Engineer: The target is the TIR domain of human single Ig IL-1-related receptor: KLYDAYVSYSDCPEDRKFVNFILKPQLERRRGYKLFLDDRDLLPRAEPSADLLVNLSRCRRLIVVLSDAFLSRAWCSHSFREGLCRLLELTRRPIFITFEGQRRDPAHPALRLLRQHRHLVTLLLWRPGSVTPSSDFWKEVQLAL

The starting minibinder is: DEEMDDDDIDELGEDFVDSYIEYIGDDEVDEDELIIYAAEIAKYFFKNKKNKKKFMKYIKKYYKKYKERQ

Folding the sequences together gives this model.
Amino acid sequence: KLYDAYVSYSDCPEDRKFVNFILKPQLERRRGYKLFLDDRDLLPRAEPSADLLVNLSRCRRLIVVLSDAFLSRAWCSHSFREGLCRLLELTRRPIFITFEGQRRDPAHPALRLLRQHRHLVTLLLWRPGSVTPSSDFWKEVQLAL
Amino acid sequence: DEEMDDDDIDELGEDFVDSYIEYIGDDEVDEDELIIYAAEIAKYFFKNKKNKKKFMKYIKKYYKKYKERQ
Repeated sequence: KLYDAYVSYSDCPEDRKFVNFILKPQLERRRGYKLFLDDRDLLPRAEPSADLLVNLSRCRRLIVVLSDAFLSRAWCSHSFREGLCRLLELTRRPIFITFEGQRRDPAHPALRLLRQHRHLVTLLLWRPGSVTPSSDFWKEVQLAL
Repeated sequence: DEEMDDDDIDELGEDFVDSYIEYIGDDEVDEDELIIYAAEIAKYFFKNKKNKKKFMKYIKKYYKKYKERQ
């Protein structure tokens, strides 16, 4: 495999900053992982594109930055169960990074579904203290990769 | 978030400056632009004000080191 993880994230400014200035440096510079970063929609018509299939096949794992902006994607609102099933066919045990504010209000159906199926996916929670390099968050990411 | 150990904040500052240099590419890094961008990141990902202040201190330290190597 060319990459340790495919990182799927939304192109909103906050998620770009998180991925490029927090996640990537912590995993690549400090821990030696190699990441493929992609802000394009994973499932633009509830199905993976040919380009996604190629790029994902080169990665050992899938990491999804499951922000509110990411959750606004159509497949997350209307086809999440089907989308999740497709991702489970393509990669072993997808890793979803969720954010603390989302957990206090679990109204979003995708988050509820992921919590119900924790045996198939890895759910990681980003808290304010997670930015700390020595925090448990980064140990959990390493265990999941 | 709790007050962070100095070694951790030092590491974050170094990683940020190095990542910003890579992000800018061939352009020379302007200190004022770096500071503004770092402040936006700190506002978003640090809640403790002491951690933010230390982070910005380390950003300036590593920028100075970068300029000394130029």

Analyst: All structures and binding changes here are computed predictions, not measurements.

Engineer: Binder Asp18, in helix 1, rests against target Arg29. Before I order Asp18Ser, does it hurt binding?

Analyst: No, it's predicted to be essentially neutral. Serine keeps that contact and adds a hydrogen bond, suggesting the charge is dispensable here. The starting design remains our template.

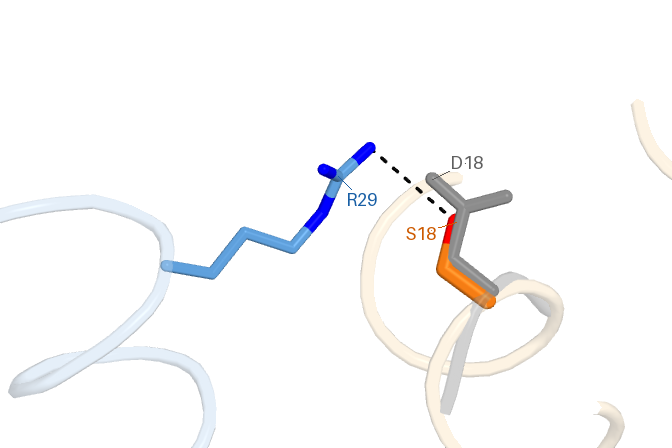
Asp18Ser beside target Arg29, with the old side chain gray, the new one orange and target residues blue. In every panel, a dashed line is a polar contact in that particular model; the description keeps to bonds found in a majority of the models.

Engineer: Binder Ser19 and Tyr20 touch target Phe21. In helix 2, Ile41 meets target Lys17, and Phe45 meets target Phe18 and Ile22. Is complex formation favoured or disfavoured by Ser19Trp, Tyr20Val, Ile41Glu and Phe45Gln together?

Analyst: Strongly disfavoured in the prediction, so the template stays. No reliable pose emerges. Crowding at 19 or lost hydrophobic contact could be responsible, but the mutations can't be separated.

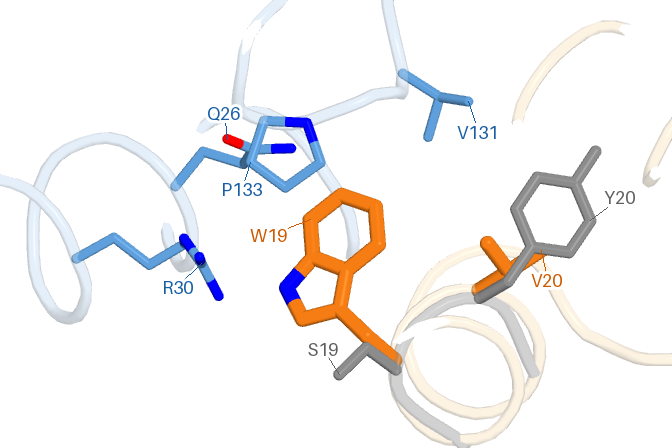
Ser19Trp and Tyr20Val, with the old binder overlaid on the new pose, and target Gln26, Arg30, Val131 and Pro133.

Engineer: Binder Phe16 and Tyr23 also touch target Phe21, while Tyr44 meets target Glu14. Consider Phe16Glu, Tyr23Ile and Tyr44His. Do they raise, lower or preserve binding?

Analyst: They lower predicted binding sharply and are dropped. The binder can't be placed with confidence. A charge against the target's aromatic ring is one plausible cause.

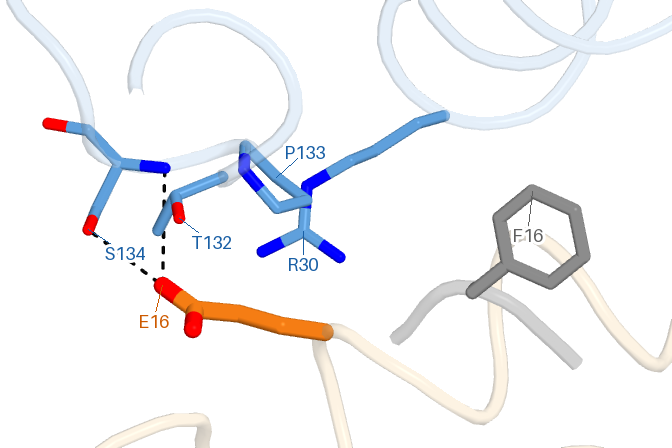
Phe16Glu, with the old binder overlaid on the new pose, and target Arg30, Thr132, Pro133 and Ser134.

Engineer: In helix 1, Asp15 lies against target Pro25 and forms a salt bridge with target Arg30. What happens if we go with Asp15Glu?

Analyst: Predicted binding gets much weaker, so aspartate stays. The bridge survives, but the close packing goes, and binder Asp8 loses its hold on target Thr132 and Ser134. The extra methylene may spoil a snug fit despite the unchanged charge.

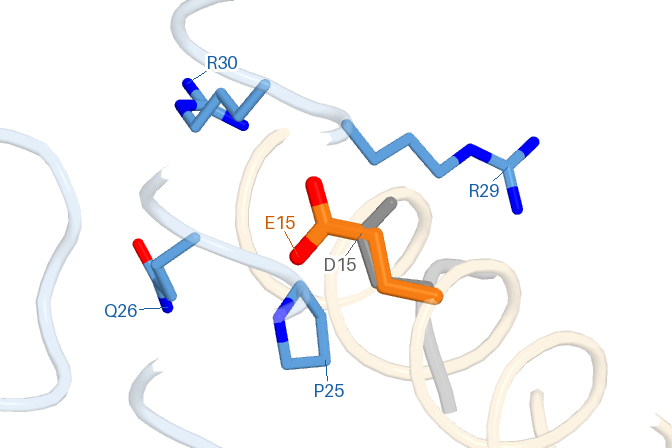
Asp15Glu with target Pro25, Gln26, Arg29 and Arg30.

Engineer: The binder's N-terminal Asp1 touches target Pro128, Ser19 meets target Phe21, and Ile41 meets target Lys17. Are Asp1Trp, Ser19Ile and Ile41Leu likely to hurt the interaction?

Analyst: Yes, they're expected to hurt it badly, and none is kept. With no dependable pose, contacts can't explain why, though this set again puts bulk at 19.

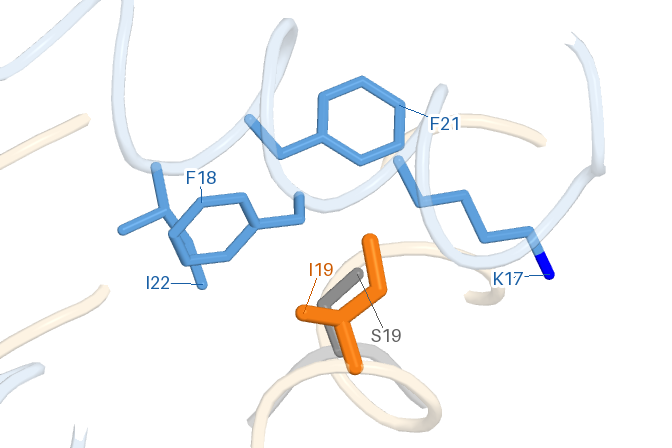
Ser19Ile, with the old binder overlaid on the new pose, and target Lys17, Phe18, Phe21 and Ile22.

Engineer: Binder Asp8, in helix 1, touches target Thr132 and Pro133 and hydrogen-bonds to target Ser134. Before Asp8Glu goes on the order sheet, does it hurt binding?

Analyst: No, it's predicted to help, and it joins the template. Glutamate gives up target Thr132 but bonds to both the side chain and backbone of target Ser134. Its longer reach probably suits this loop.

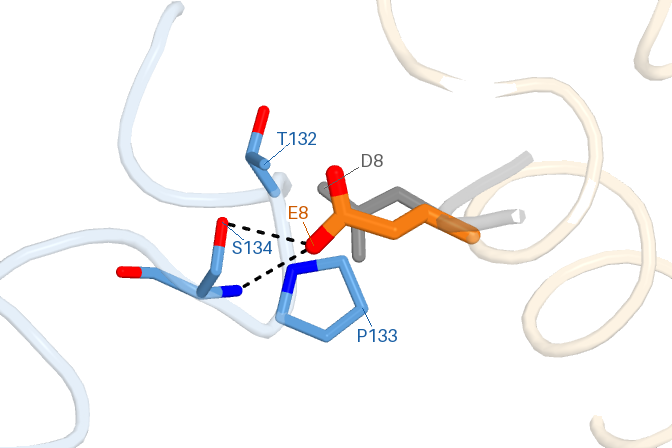
Asp8Glu with target Thr132, Pro133 and Ser134.

Engineer: Its neighbour Ile9 makes no lasting target contact. Does Ile9Val favour or disfavour complex formation?

Analyst: Neither, by prediction, so the template keeps isoleucine. Valine also stays off the target, which probably explains the tolerance.

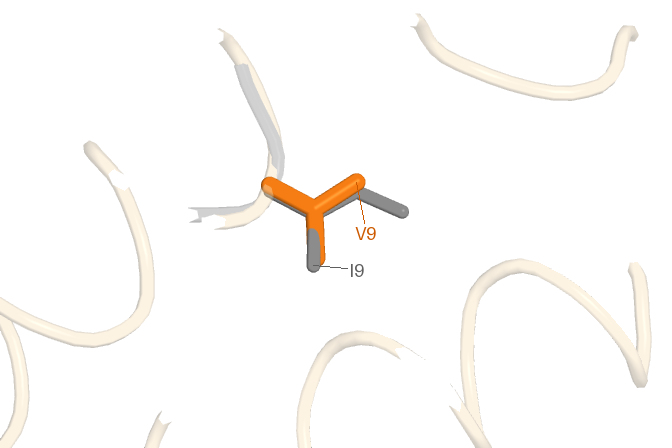
Ile9Val, with no target residue near enough to draw.

Engineer: Binder Glu40, in helix 2, forms a salt bridge with target Lys17, while Lys53 and Lys54 in binder helix 3 lack persistent target contacts. Do Glu40Gln, Lys53Glu and Lys54Arg raise, lower or preserve binding?

Analyst: They preserve modelled binding, and the template is unchanged. Gln40 still touches target Lys17 without the bridge. That charge pair may matter little, or new hydrogen bonds from binder Asp18 and Ser19 to target Arg29 may compensate.

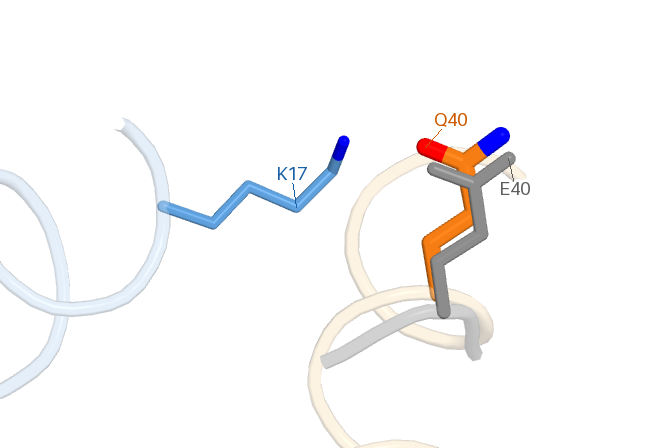
Glu40Gln with target Lys17.

Engineer: Binder Asp18, Glu40 and Tyr44 meet target Arg29, Lys17 and Glu14 respectively, and Asp30, in a binder loop, has no regular target partner. What happens with Asp18Tyr, Asp30Glu, Glu40Gln and Tyr44Met?

Analyst: Predicted binding improves, and all four enter the template. Tyr18 and Gln40 keep the same partners, Met44 reaches both target Glu14 and Lys17, and binder Glu11 gains a hydrogen bond to target Gln26. Flexible methionine may fit along those charged residues' carbon chains, but no single mutation can take the credit.

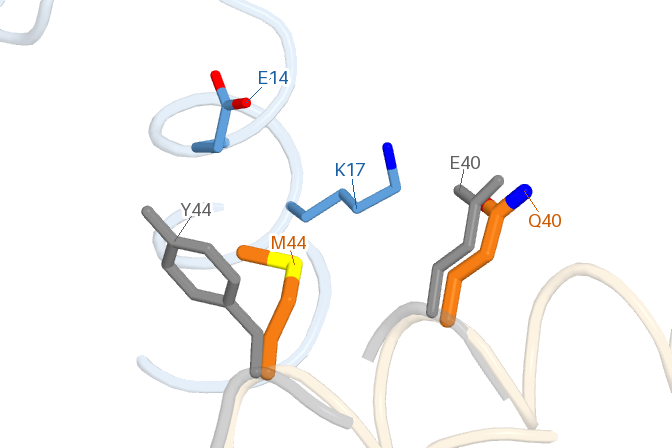
Tyr44Met and Glu40Gln with target Glu14 and Lys17.

Engineer: Besides that bond, Glu11 touches target Pro133 and forms a salt bridge with target Arg30. Binder Ser19 meets target Phe21, while binder Tyr37 and Ile41 each span target Lys17 and Phe21. Are Glu11Met, Ser19Gly, Tyr37Val and Ile41Val likely to hurt?

Analyst: No, the computed interaction stays about the same, and they aren't adopted. Met11 keeps the packing and bonds to target Arg30 through its own backbone, perhaps offsetting the lost bridge. Gly19 only grazes the target, while Val37 retains target Phe21 and Val41 retains target Lys17.

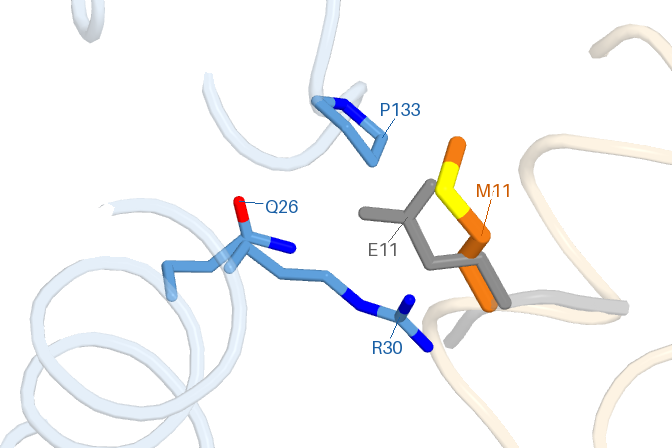
Glu11Met with target Gln26, Arg30 and Pro133.

Engineer: Phe46, in a binder loop, touches target Val131. Binder Asp32, in helix 2, and Lys53 have no stable target contacts. Before I order Asp32Gly, Phe46Leu and Lys53Glu, do they hurt binding?

Analyst: No, they're predicted to help slightly, and the template takes all three. Leu46 still meets target Val131, so a smaller hydrophobic group seems sufficient. The contacts don't explain the gain.

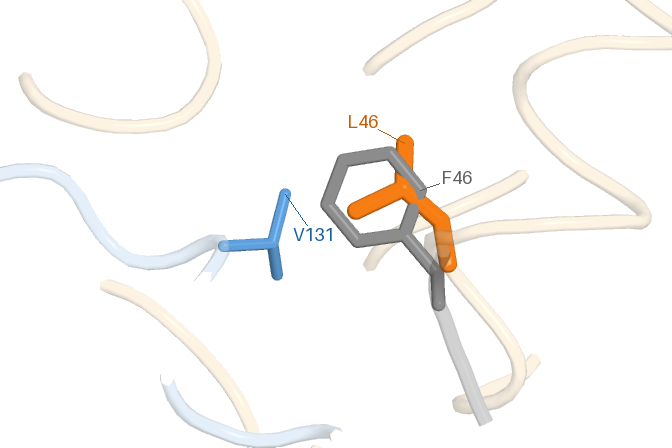
Phe46Leu with target Val131.

Engineer: Back in helix 1, Tyr23 leans on target Phe21. Is complex formation favoured or disfavoured by Tyr23Leu?

Analyst: Neither; predicted formation is about the same, and the template keeps tyrosine. Leucine holds the contact, suggesting the ring is optional, though binder Tyr20 loses target Phe21 and Gln40 loses target Lys17.

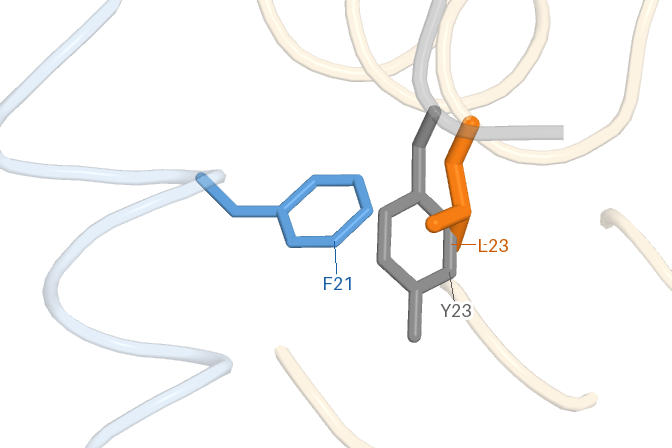
Tyr23Leu with target Phe21.

Engineer: Binder Leu12, in helix 1, touches target Pro133, Ser19 meets target Phe21, and Phe45 meets target Phe18 and Ile22. Consider Leu12Lys, Ser19Tyr and Phe45Tyr. Do they raise, lower or preserve binding?

Analyst: They lower expected binding greatly, leave no trustworthy pose and are discarded. Bulk at 19 is again a suspect, as is a charge replacing a hydrophobic contact at 12.

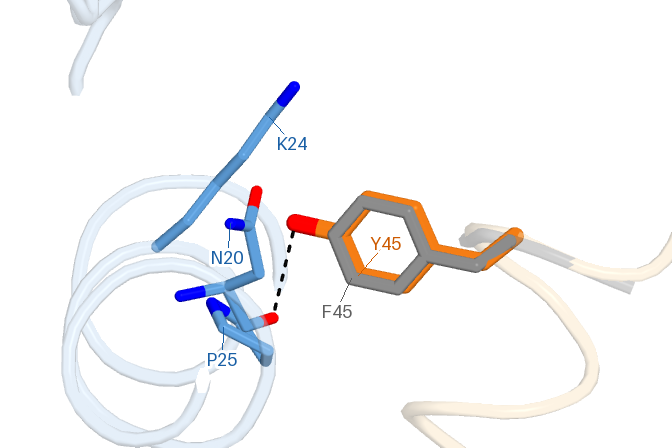
Phe45Tyr, with the old binder overlaid on the new pose, and target Asn20, Lys24 and Pro25.

Engineer: Binder Asp1 now just brushes target Pro128, Gly129 and Val131, while Ser19 and Phe45 have the partners I just named. What happens with Asp1Gln, Ser19Gly and Phe45Tyr?

Analyst: Modelled binding gets slightly weaker, so the template stands. Gln1 and Gly19 make only faint contact. Tyr45 adds target Trp126 and Val131, but binder Leu46 loses that valine and Tyr37 loses target Lys17. The hydroxyl may unsettle a hydrophobic patch, though its effect isn't isolated.

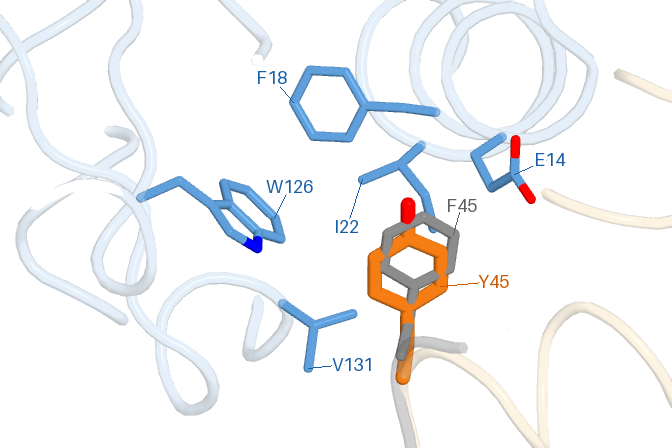
Phe45Tyr with target Glu14, Phe18, Ile22, Trp126 and Val131.

Engineer: Which design comes out best overall?

Analyst: The current template, carrying Asp8Glu, Asp18Tyr, Asp30Glu, Asp32Gly, Glu40Gln, Tyr44Met, Phe46Leu and Lys53Glu. It has a confidently modelled interface and is predicted to bind far better than the start: DEEMDDDEIDELGEDFVYSYIEYIGDDEVEEGELIIYAAQIAKMFLKNKKNKEKFMKYIKKYYKKYKERQ

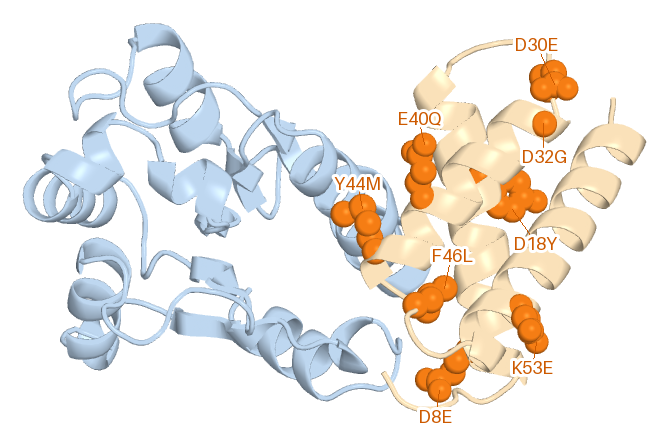
The final complex, with the target pale blue, the binder pale orange and side chains that differ from the start as orange spheres.

Engineer: What does this target want from a binder?

Analyst: The predictions favour an acidic helix 1, with binder Glu11, Glu14, Asp15 and Glu22 facing target Lys24, Arg29 and Arg30, although 11 tolerates methionine in one combination. Length matters: position 8 prefers glutamate, which reaches the backbone of target Ser134, while 15 prefers aspartate.

They also favour hydrophobic cover. Binder positions 16, 20, 23, 37 and 41 surround target Phe21, Phe45 covers target Phe18 and Ile22, and Leu12 and Leu46 meet target Pro133 and Val131. Binder Tyr18 and Met44 are supported only as part of a group.

Avoid lengthening Asp15. Less certainly, since these mutations come in combinations, keep 19 small and avoid charged or polar replacements at 12, 16, 41 and 45.